# Reshaping a nanobody against GTP pyrophosphokinase

The target was a GTP pyrophosphokinase from Acidobacteriota, possibly a single domain of it. Its site combined loops rich in charged residues with helices bearing aromatic and aliphatic side chains.

Target sequence: MLAILRAATFAASAHVGQTRKGLPDPYINHPLRVAHLAAQAELGEDAVVAALLHDVVEDTTLTWDDLRLAGFTERAIALARLLTKWWESGDDDNERDKATYYARILADRDATLLKLLDRTDNLQDLVRIVAARRDFAEKYLKKTRREFAPLLERCDNTYVLQAFRERLTALESALDRRR

Starting nanobody: QVQLQESGGGLVQAGGSLRLSCAASGSNFIIGYMGWYRQAPGKEREFVAGIGRGEIGSYADSVKGRFTISRDNAKNTVYLQMNSLKPEDTAVYYCAVKARDRGYFSYLDRDYERYWGQGTQVTVSS

Computed backbone of the complex, before any changes:
Amino acid sequence: MLAILRAATFAASAHVGQTRKGLPDPYINHPLRVAHLAAQAELGEDAVVAALLHDVVEDTTLTWDDLRLAGFTERAIALARLLTKWWESGDDDNERDKATYYARILADRDATLLKLLDRTDNLQDLVRIVAARRDFAEKYLKKTRREFAPLLERCDNTYVLQAFRERLTALESALDRRR
Amino acid sequence: QVQLQESGGGLVQAGGSLRLSCAASGSNFIIGYMGWYRQAPGKEREFVAGIGRGEIGSYADSVKGRFTISRDNAKNTVYLQMNSLKPEDTAVYYCAVKARDRGYFSYLDRDYERYWGQGTQVTVSS
Repeated sequence: MLAILRAATFAASAHVGQTRKGLPDPYINHPLRVAHLAAQAELGEDAVVAALLHDVVEDTTLTWDDLRLAGFTERAIALARLLTKWWESGDDDNERDKATYYARILADRDATLLKLLDRTDNLQDLVRIVAARRDFAEKYLKKTRREFAPLLERCDNTYVLQAFRERLTALESALDRRR
Repeated sequence: QVQLQESGGGLVQAGGSLRLSCAASGSNFIIGYMGWYRQAPGKEREFVAGIGRGEIGSYADSVKGRFTISRDNAKNTVYLQMNSLKPEDTAVYYCAVKARDRGYFSYLDRDYERYWGQGTQVTVSS
């Protein structure tokens, strides 16, 4: 409990002033919801902490050493690193790096579940902006179906599977209605 | 606007080593992907190595095992350690970074803009 609340406070401070395009909500709401889903899926404390921290290094100026100095466990930091991309969209070797990224996630049960829950929350938020970003949402849906099939196949957590499929179905329905 | 300062190029004999550095500076940016490209005379610019904020490097096949990319996120500096240099590594090496506004980003894609250094000459004599 204390480690989770410390991670939430740290992430809220790190993400101050950040929002998602098209949504007025503070960015911290995303890692909070992912952590909530991870707790409901009965993942361990290090995984819930990793959910709270998973975008800190990617989306702020903070470093992995900052997380260690703040006192987070090596396991929680390792999970956040697995979820952090080292490649960018549009680079020539993107497919090889993407395959390696997903292979490393698939090799870790907690990382697999966290990646599914991260995508689950992104699908939920994307429903809110379909009208403004229809082409983006359609591409995201195709990418999700293709890239997450192996994670779904490996997933042994009924709660995570249900949560993911529910948000995916909601996005599909939203795209059908707004045509 | 992001500014890039490259250093570390020069002349070296085959089998030798060089270490390139590139420091990125700019207010209110997240420096995302950082990398190195090279252009030999009469050839197109080609990817050498790159590294994102996850700090895991990617390499062109021609340099795997000989070059190591790393970064210091606190200094926004990328390094390329080049070992076992060959005459075919002779080129102008360019630092490239992608940066975005710290306060705003997209769900799926961080809206990064690419910036290039002026280049540094690496010459490997046989």

All structures were computer models, and all effects on binding were predicted from them, not measured. Numbering is sequential along each chain and follows no antibody scheme.

Initially, the nanobody's CDR1 lay against target Asp59, Thr60, Trp87 and Glu88, its CDR2 paired with the backbone of target Trp86, and its CDR3 reached from target Lys21 to Phe136. Each variant was built on and compared with the template, the best design so far.

## CDR2 and CDR3 around target Trp86 and Lys21

The first variant combined glycine 57 to arginine, arginine 100 to leucine and tyrosine 104 to methionine, and was predicted to impair binding. In the template, Arg100 formed a salt bridge with target Asp59, Tyr104 rested on target Lys21, and Gly57 grazed target Trp86. Leucine could not keep that bridge, a plausible cost, but the variant had no reliable pose to confirm it.

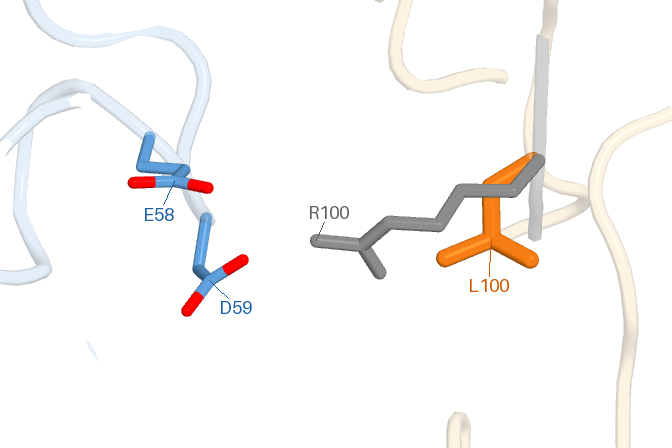
Arginine 100 to leucine is overlaid on the template's pose near target Glu58 and Asp59, with the old side chain gray, the new one orange and target residues blue. Each close-up shows one of several predicted models, with close polar atoms joined by dashes; the text follows the consensus of the predictions, so the two can differ.

Changing isoleucine 51 to glutamine, glycine 54 to tyrosine and aspartate 109 to serine hurt predicted binding severely. All three original residues had only skimmed the target, and the new ones could not be placed with confidence. Gly54 lay near target Trp64, Arg81, Thr84 and Lys85, where a tyrosine ring may have lacked room.

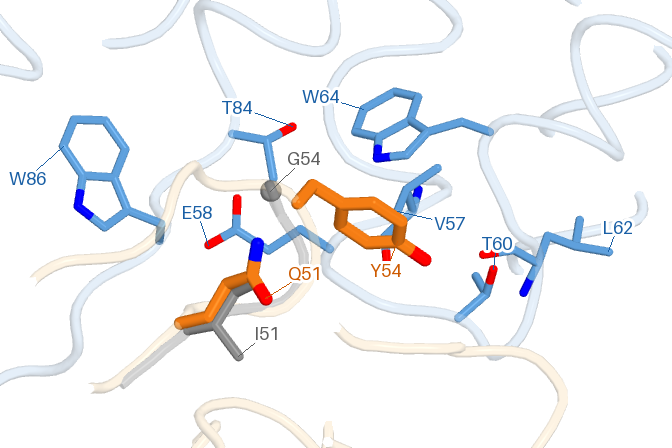
Glycine 54 to tyrosine and isoleucine 51 to glutamine are overlaid on the template's pose near target Trp64, Thr84 and Trp86.

A variant with isoleucine 51 to valine, serine 106 to leucine and arginine 114 to asparagine was computed to reduce affinity. The old residues had brushed target Trp86, Lys21 and Asp91, respectively. No dependable pose emerged, and such faint contacts did not explain the loss.

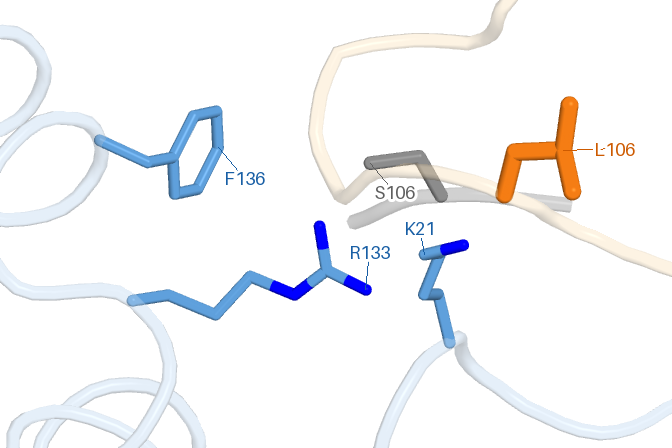
Serine 106 to leucine is shown with target Lys21, Arg133 and Phe136.

Glycine 103 to leucine, modeled alone, appeared to leave binding about the same. This CDR3 glycine had hovered beside target Gly17, Gln18 and Thr19, whereas leucine settled against Gly17. The added packing apparently offered little, and the replacement was not kept.

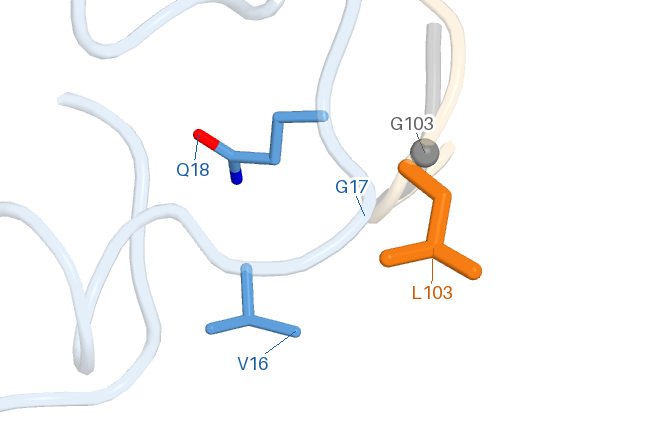
Glycine 103 to leucine is shown with target Val16, Gly17 and Gln18.

Together, glycine 57 to leucine, tyrosine 107 to tryptophan and aspartate 109 to methionine greatly weakened predicted binding. Tyr107 had lain against target Arg20 and Ile129 and hydrogen-bonded to Asp125, while the other two made marginal contact. Added bulk may have disturbed the fit, though the pose was too uncertain to tell. The starting design remained the template.

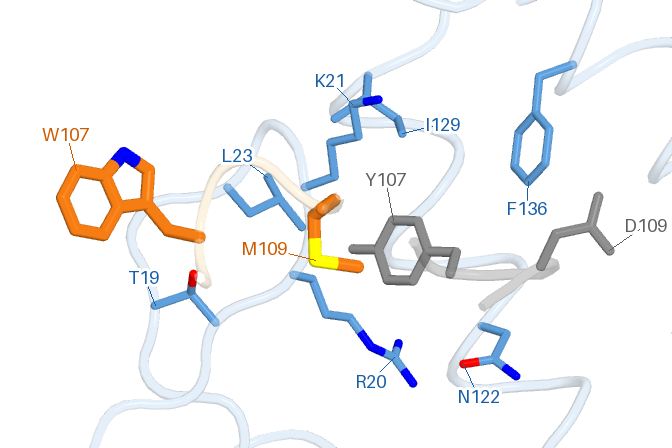
Tyrosine 107 to tryptophan and aspartate 109 to methionine are overlaid on the template's pose near target Arg20, Ile129 and Phe136.

## CDR3 between the target's loops and helices

The combination of lysine 98 to glutamate, arginine 100 to lysine and glycine 103 to leucine was classed as enhancing predicted affinity, and became the template. Lys98 had leaned on target Glu88 and hydrogen-bonded to the Ser89 backbone; Glu98 bonded to target Ser89 and the Gly90 backbone. Lys100 preserved the salt bridge to target Asp59. Leu103 again met target Gly17, now adding a backbone hydrogen bond with Thr19, and the nanobody's Gly54 backbone gained a bond to target Arg81. Since Leu103 alone had been neutral, the gain probably needed at least one of the other replacements.

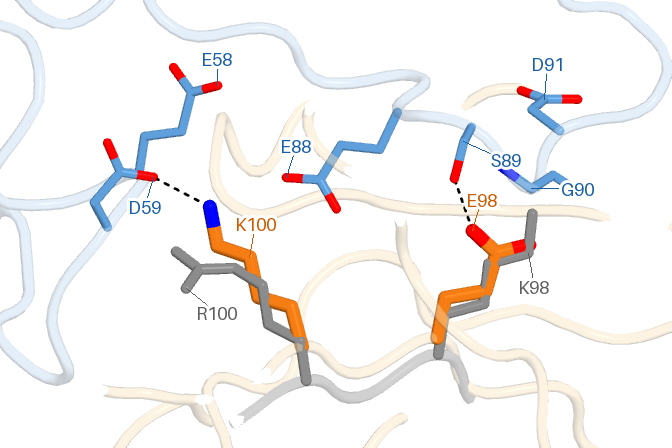
Lysine 98 to glutamate and arginine 100 to lysine are shown with target Asp59, Glu88, Ser89 and Gly90.

Modeled next were phenylalanine 105 to tyrosine, leucine 108 to phenylalanine and tyrosine 112 to lysine, which appeared to impair binding greatly. Phe105 had nestled against target Gln18, Tyr27 and Asp59, and Leu108 among the target's helical Asn122, Leu126, Phe136 and Tyr140. Tyr112 was peripheral. Enlarging two well-packed residues may have crowded them, but no trustworthy pose was available.

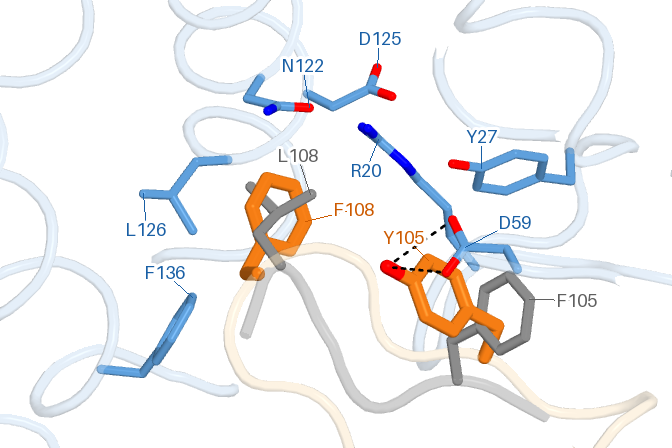
Phenylalanine 105 to tyrosine and leucine 108 to phenylalanine are shown with target Tyr27, Asp59, Leu126 and Phe136.

## CDR1 and its neighbors along the acidic loops

Changing isoleucine 30 to leucine, tyrosine 33 to aspartate and glycine 54 to arginine hurt computed binding badly and left the pose unresolved. Ile30 had covered target Asp59 and Thr60, and Tyr33 target Glu88. Aspartate could have been repelled by that glutamate, just as arginine at 54 could have been by target Arg81.

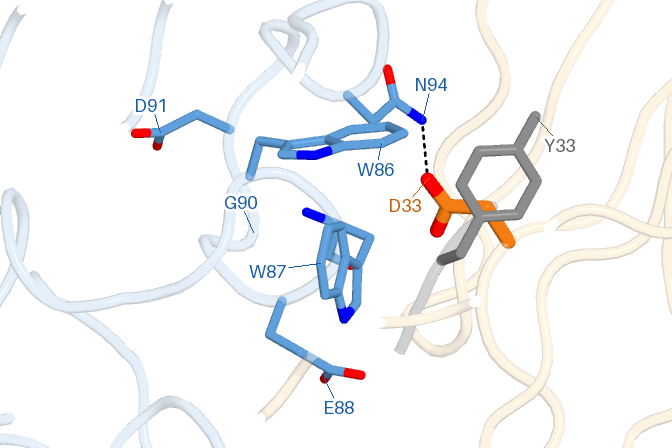
Tyrosine 33 to aspartate is shown with target Trp87, Glu88 and Asp91.

A variant carrying asparagine 28 to aspartate, lysine 100 to arginine and leucine 103 to glycine was predicted to reduce affinity sharply. Asn28 had no lasting contact, while the two reversions altered residues that held target Asp59, Gly17 and Thr19. The nanobody's Glu98 may have depended on those partners, or the extra negative charge may have been unwelcome. Without a convincing pose, the cause stayed open.

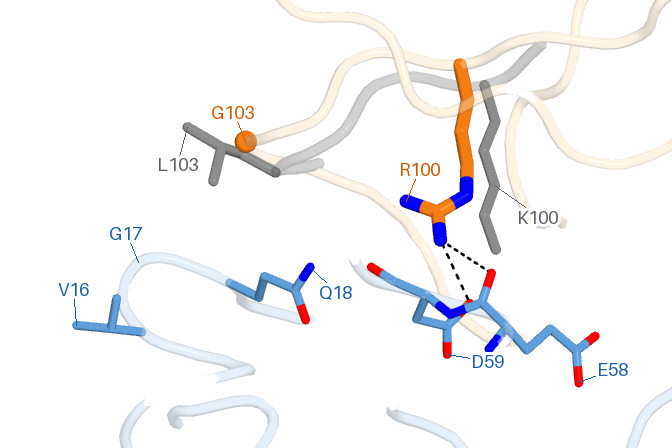
Lysine 100 to arginine and leucine 103 to glycine are shown with target Gly17, Gln18, Glu58 and Asp59.

When lysine 100 to arginine, tyrosine 107 to glycine and leucine 108 to arginine were modeled, binding appeared much weaker. This removed a ring that had spanned target Lys21, Gly22, Ile129, Arg133 and Phe136, and introduced charge where Leu108 had met a largely hydrophobic patch. Either could have contributed, but the new contacts were uncertain.

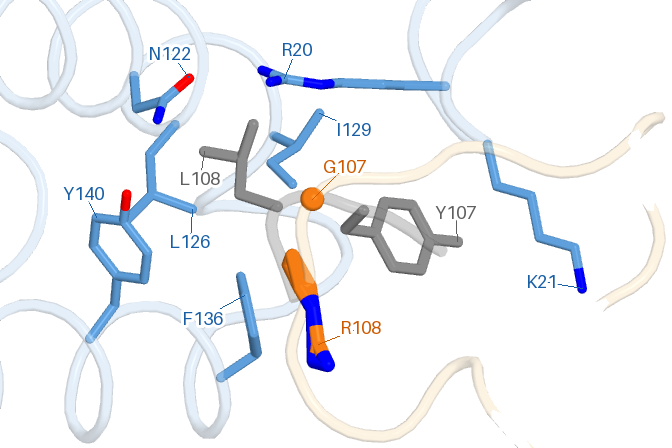
Tyrosine 107 to glycine and leucine 108 to arginine are overlaid on the template's pose near target Leu126, Ile129, Phe136 and Tyr140.

The single replacement of tyrosine 33 to histidine helped predicted binding and was carried forward. Tyrosine had rested on target Glu88, whereas histidine engaged both Trp87 and Glu88. The nanobody's Glu98 also came against target Glu88, although Gly54 lost its bond to target Arg81. A smaller, polar ring plausibly suited a surface that was both aromatic and acidic.

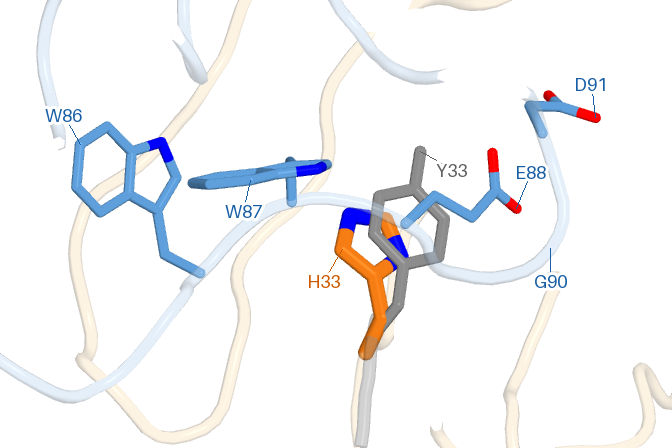
Tyrosine 33 to histidine is shown with target Trp86, Trp87 and Glu88.

## The CDR2 turn and the helical patch under CDR3

A variant with histidine 33 to tyrosine, arginine 53 to lysine and leucine 108 to arginine was computed to lower affinity. Tyr33 retained histidine's packing partners. Arg53 had hydrogen-bonded to the backbone of target Val57, Thr60 and Leu62, but lysine, lacking the broad guanidinium group, missed Leu62. Arg108 traded the helical patch for a salt bridge with target Asp55. New polar links elsewhere, to target Glu58, Arg81 and Lys85, apparently did not compensate.

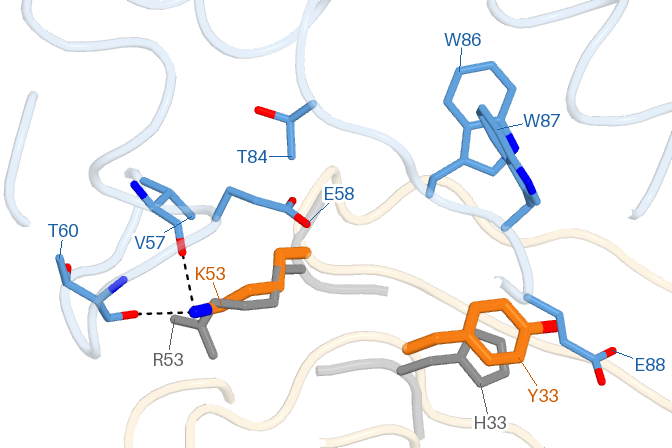
Arginine 53 to lysine and histidine 33 to tyrosine are shown with target Val57, Thr60, Trp87 and Glu88.

Modeled together, glycine 54 to alanine, isoleucine 56 to phenylalanine and tyrosine 107 to threonine appeared to enhance binding greatly, giving a new template. Ala54 restored the backbone bond to target Arg81 and fitted against Thr84. Phe56 kept isoleucine's contacts with target Trp86 and Arg104 and added Arg81, surroundings that often suit an aromatic ring. Thr107 gave up packing against target Ile129 and Phe136 and merely grazed Arg20. The contacts pointed to CDR2 as the source of the gain, though no replacement was tested alone.

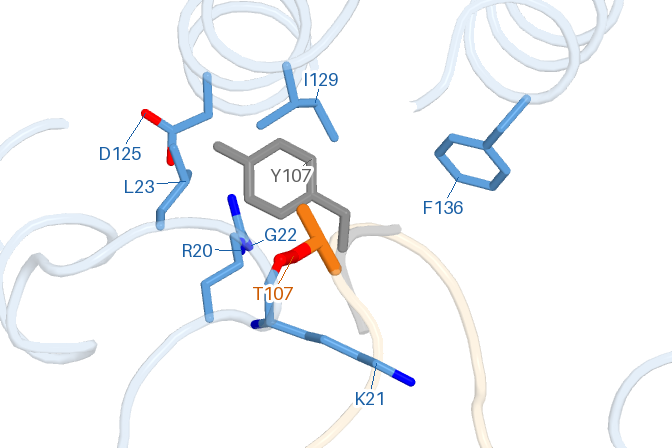
Tyrosine 107 to threonine is shown with target Arg20, Ile129 and Phe136.

Changing histidine 33 to asparagine, alanine 54 to aspartate and leucine 103 to asparagine hurt predicted binding severely. Asn33 kept target Trp87 but lost Glu88, which also parted from the nanobody's framework Tyr37. Asn103 lost leucine's packing with target Gly17 and its backbone bond to Thr19. Asp54 retained alanine's contacts, so the visible losses lay elsewhere, although its charge may also have been costly.

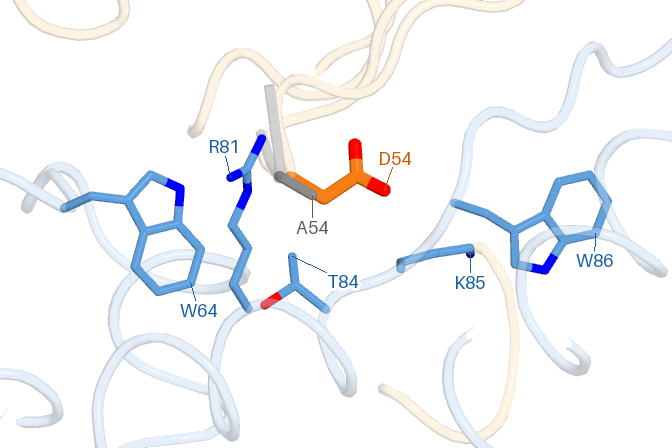
Alanine 54 to aspartate is shown with target Trp64, Arg81 and Thr84.

A variant combining isoleucine 30 to tyrosine, leucine 103 to valine and leucine 108 to glutamate was classed as strongly reducing predicted affinity. Tyr30 held target Asp59 and Thr61 but lost Thr60. Val103 only brushed target Thr19, and the neighboring Arg102 lost its backbone bond to target Gln18. Glu108 left the hydrophobic patch to pair with target Arg119, again suggesting that a salt bridge was a poor substitute for leucine's packing.

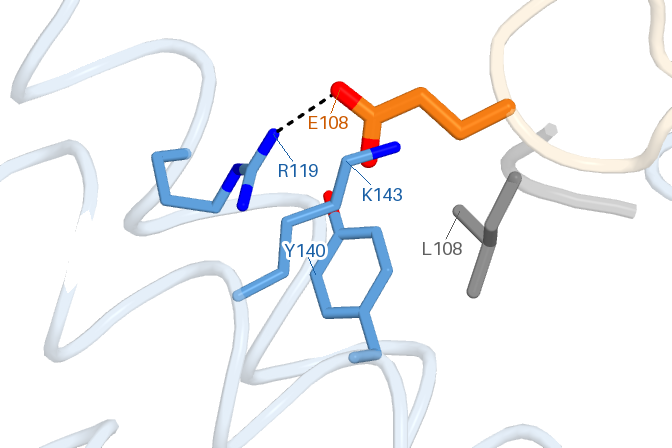
Leucine 108 to glutamate is shown near target Arg119, Tyr140 and Lys143, with the template overlaid on the variant's pose.

## The interface as a whole

The best design carried His33, Ala54, Phe56, Glu98, Lys100, Leu103 and Thr107. It had a confidently modeled interface and was predicted to bind far better than the starting nanobody.

Final nanobody: QVQLQESGGGLVQAGGSLRLSCAASGSNFIIGHMGWYRQAPGKEREFVAGIGRAEFGSYADSVKGRFTISRDNAKNTVYLQMNSLKPEDTAVYYCAVEAKDRLYFSTLDRDYERYWGQGTQVTVSS

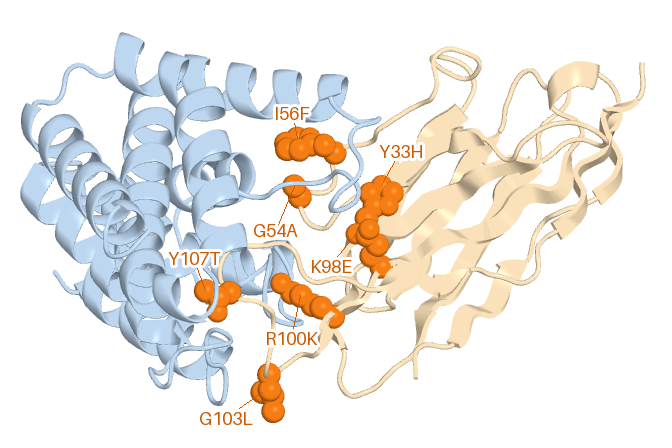
The final complex is shown with the target pale blue, the nanobody pale orange and side chains that differ from the start as orange spheres.

In CDR1 and CDR2, the predictions favored histidine at 33 against target Trp87 and Glu88, arginine at 53 to bond with the target backbone, a small alanine at 54, and an aromatic ring at 56 among target Arg81, Trp86 and Arg104. In CDR3, they favored glutamate at 98 beside target Ser89, lysine at 100 opposite target Asp59, leucine at 103 and phenylalanine at 105 along the target loop from Gly17 to Lys21, and leucine at 108 on the helical patch. Position 107 did not need a ring in the final design.

The predictions disfavored variants with bulky or charged residues at 54, aspartate or asparagine at 33, smaller substitutes for Leu103, or charge or extra bulk at 108. Only the benefit of His33 was isolated, so the other preferences remained inferences from replacements made together.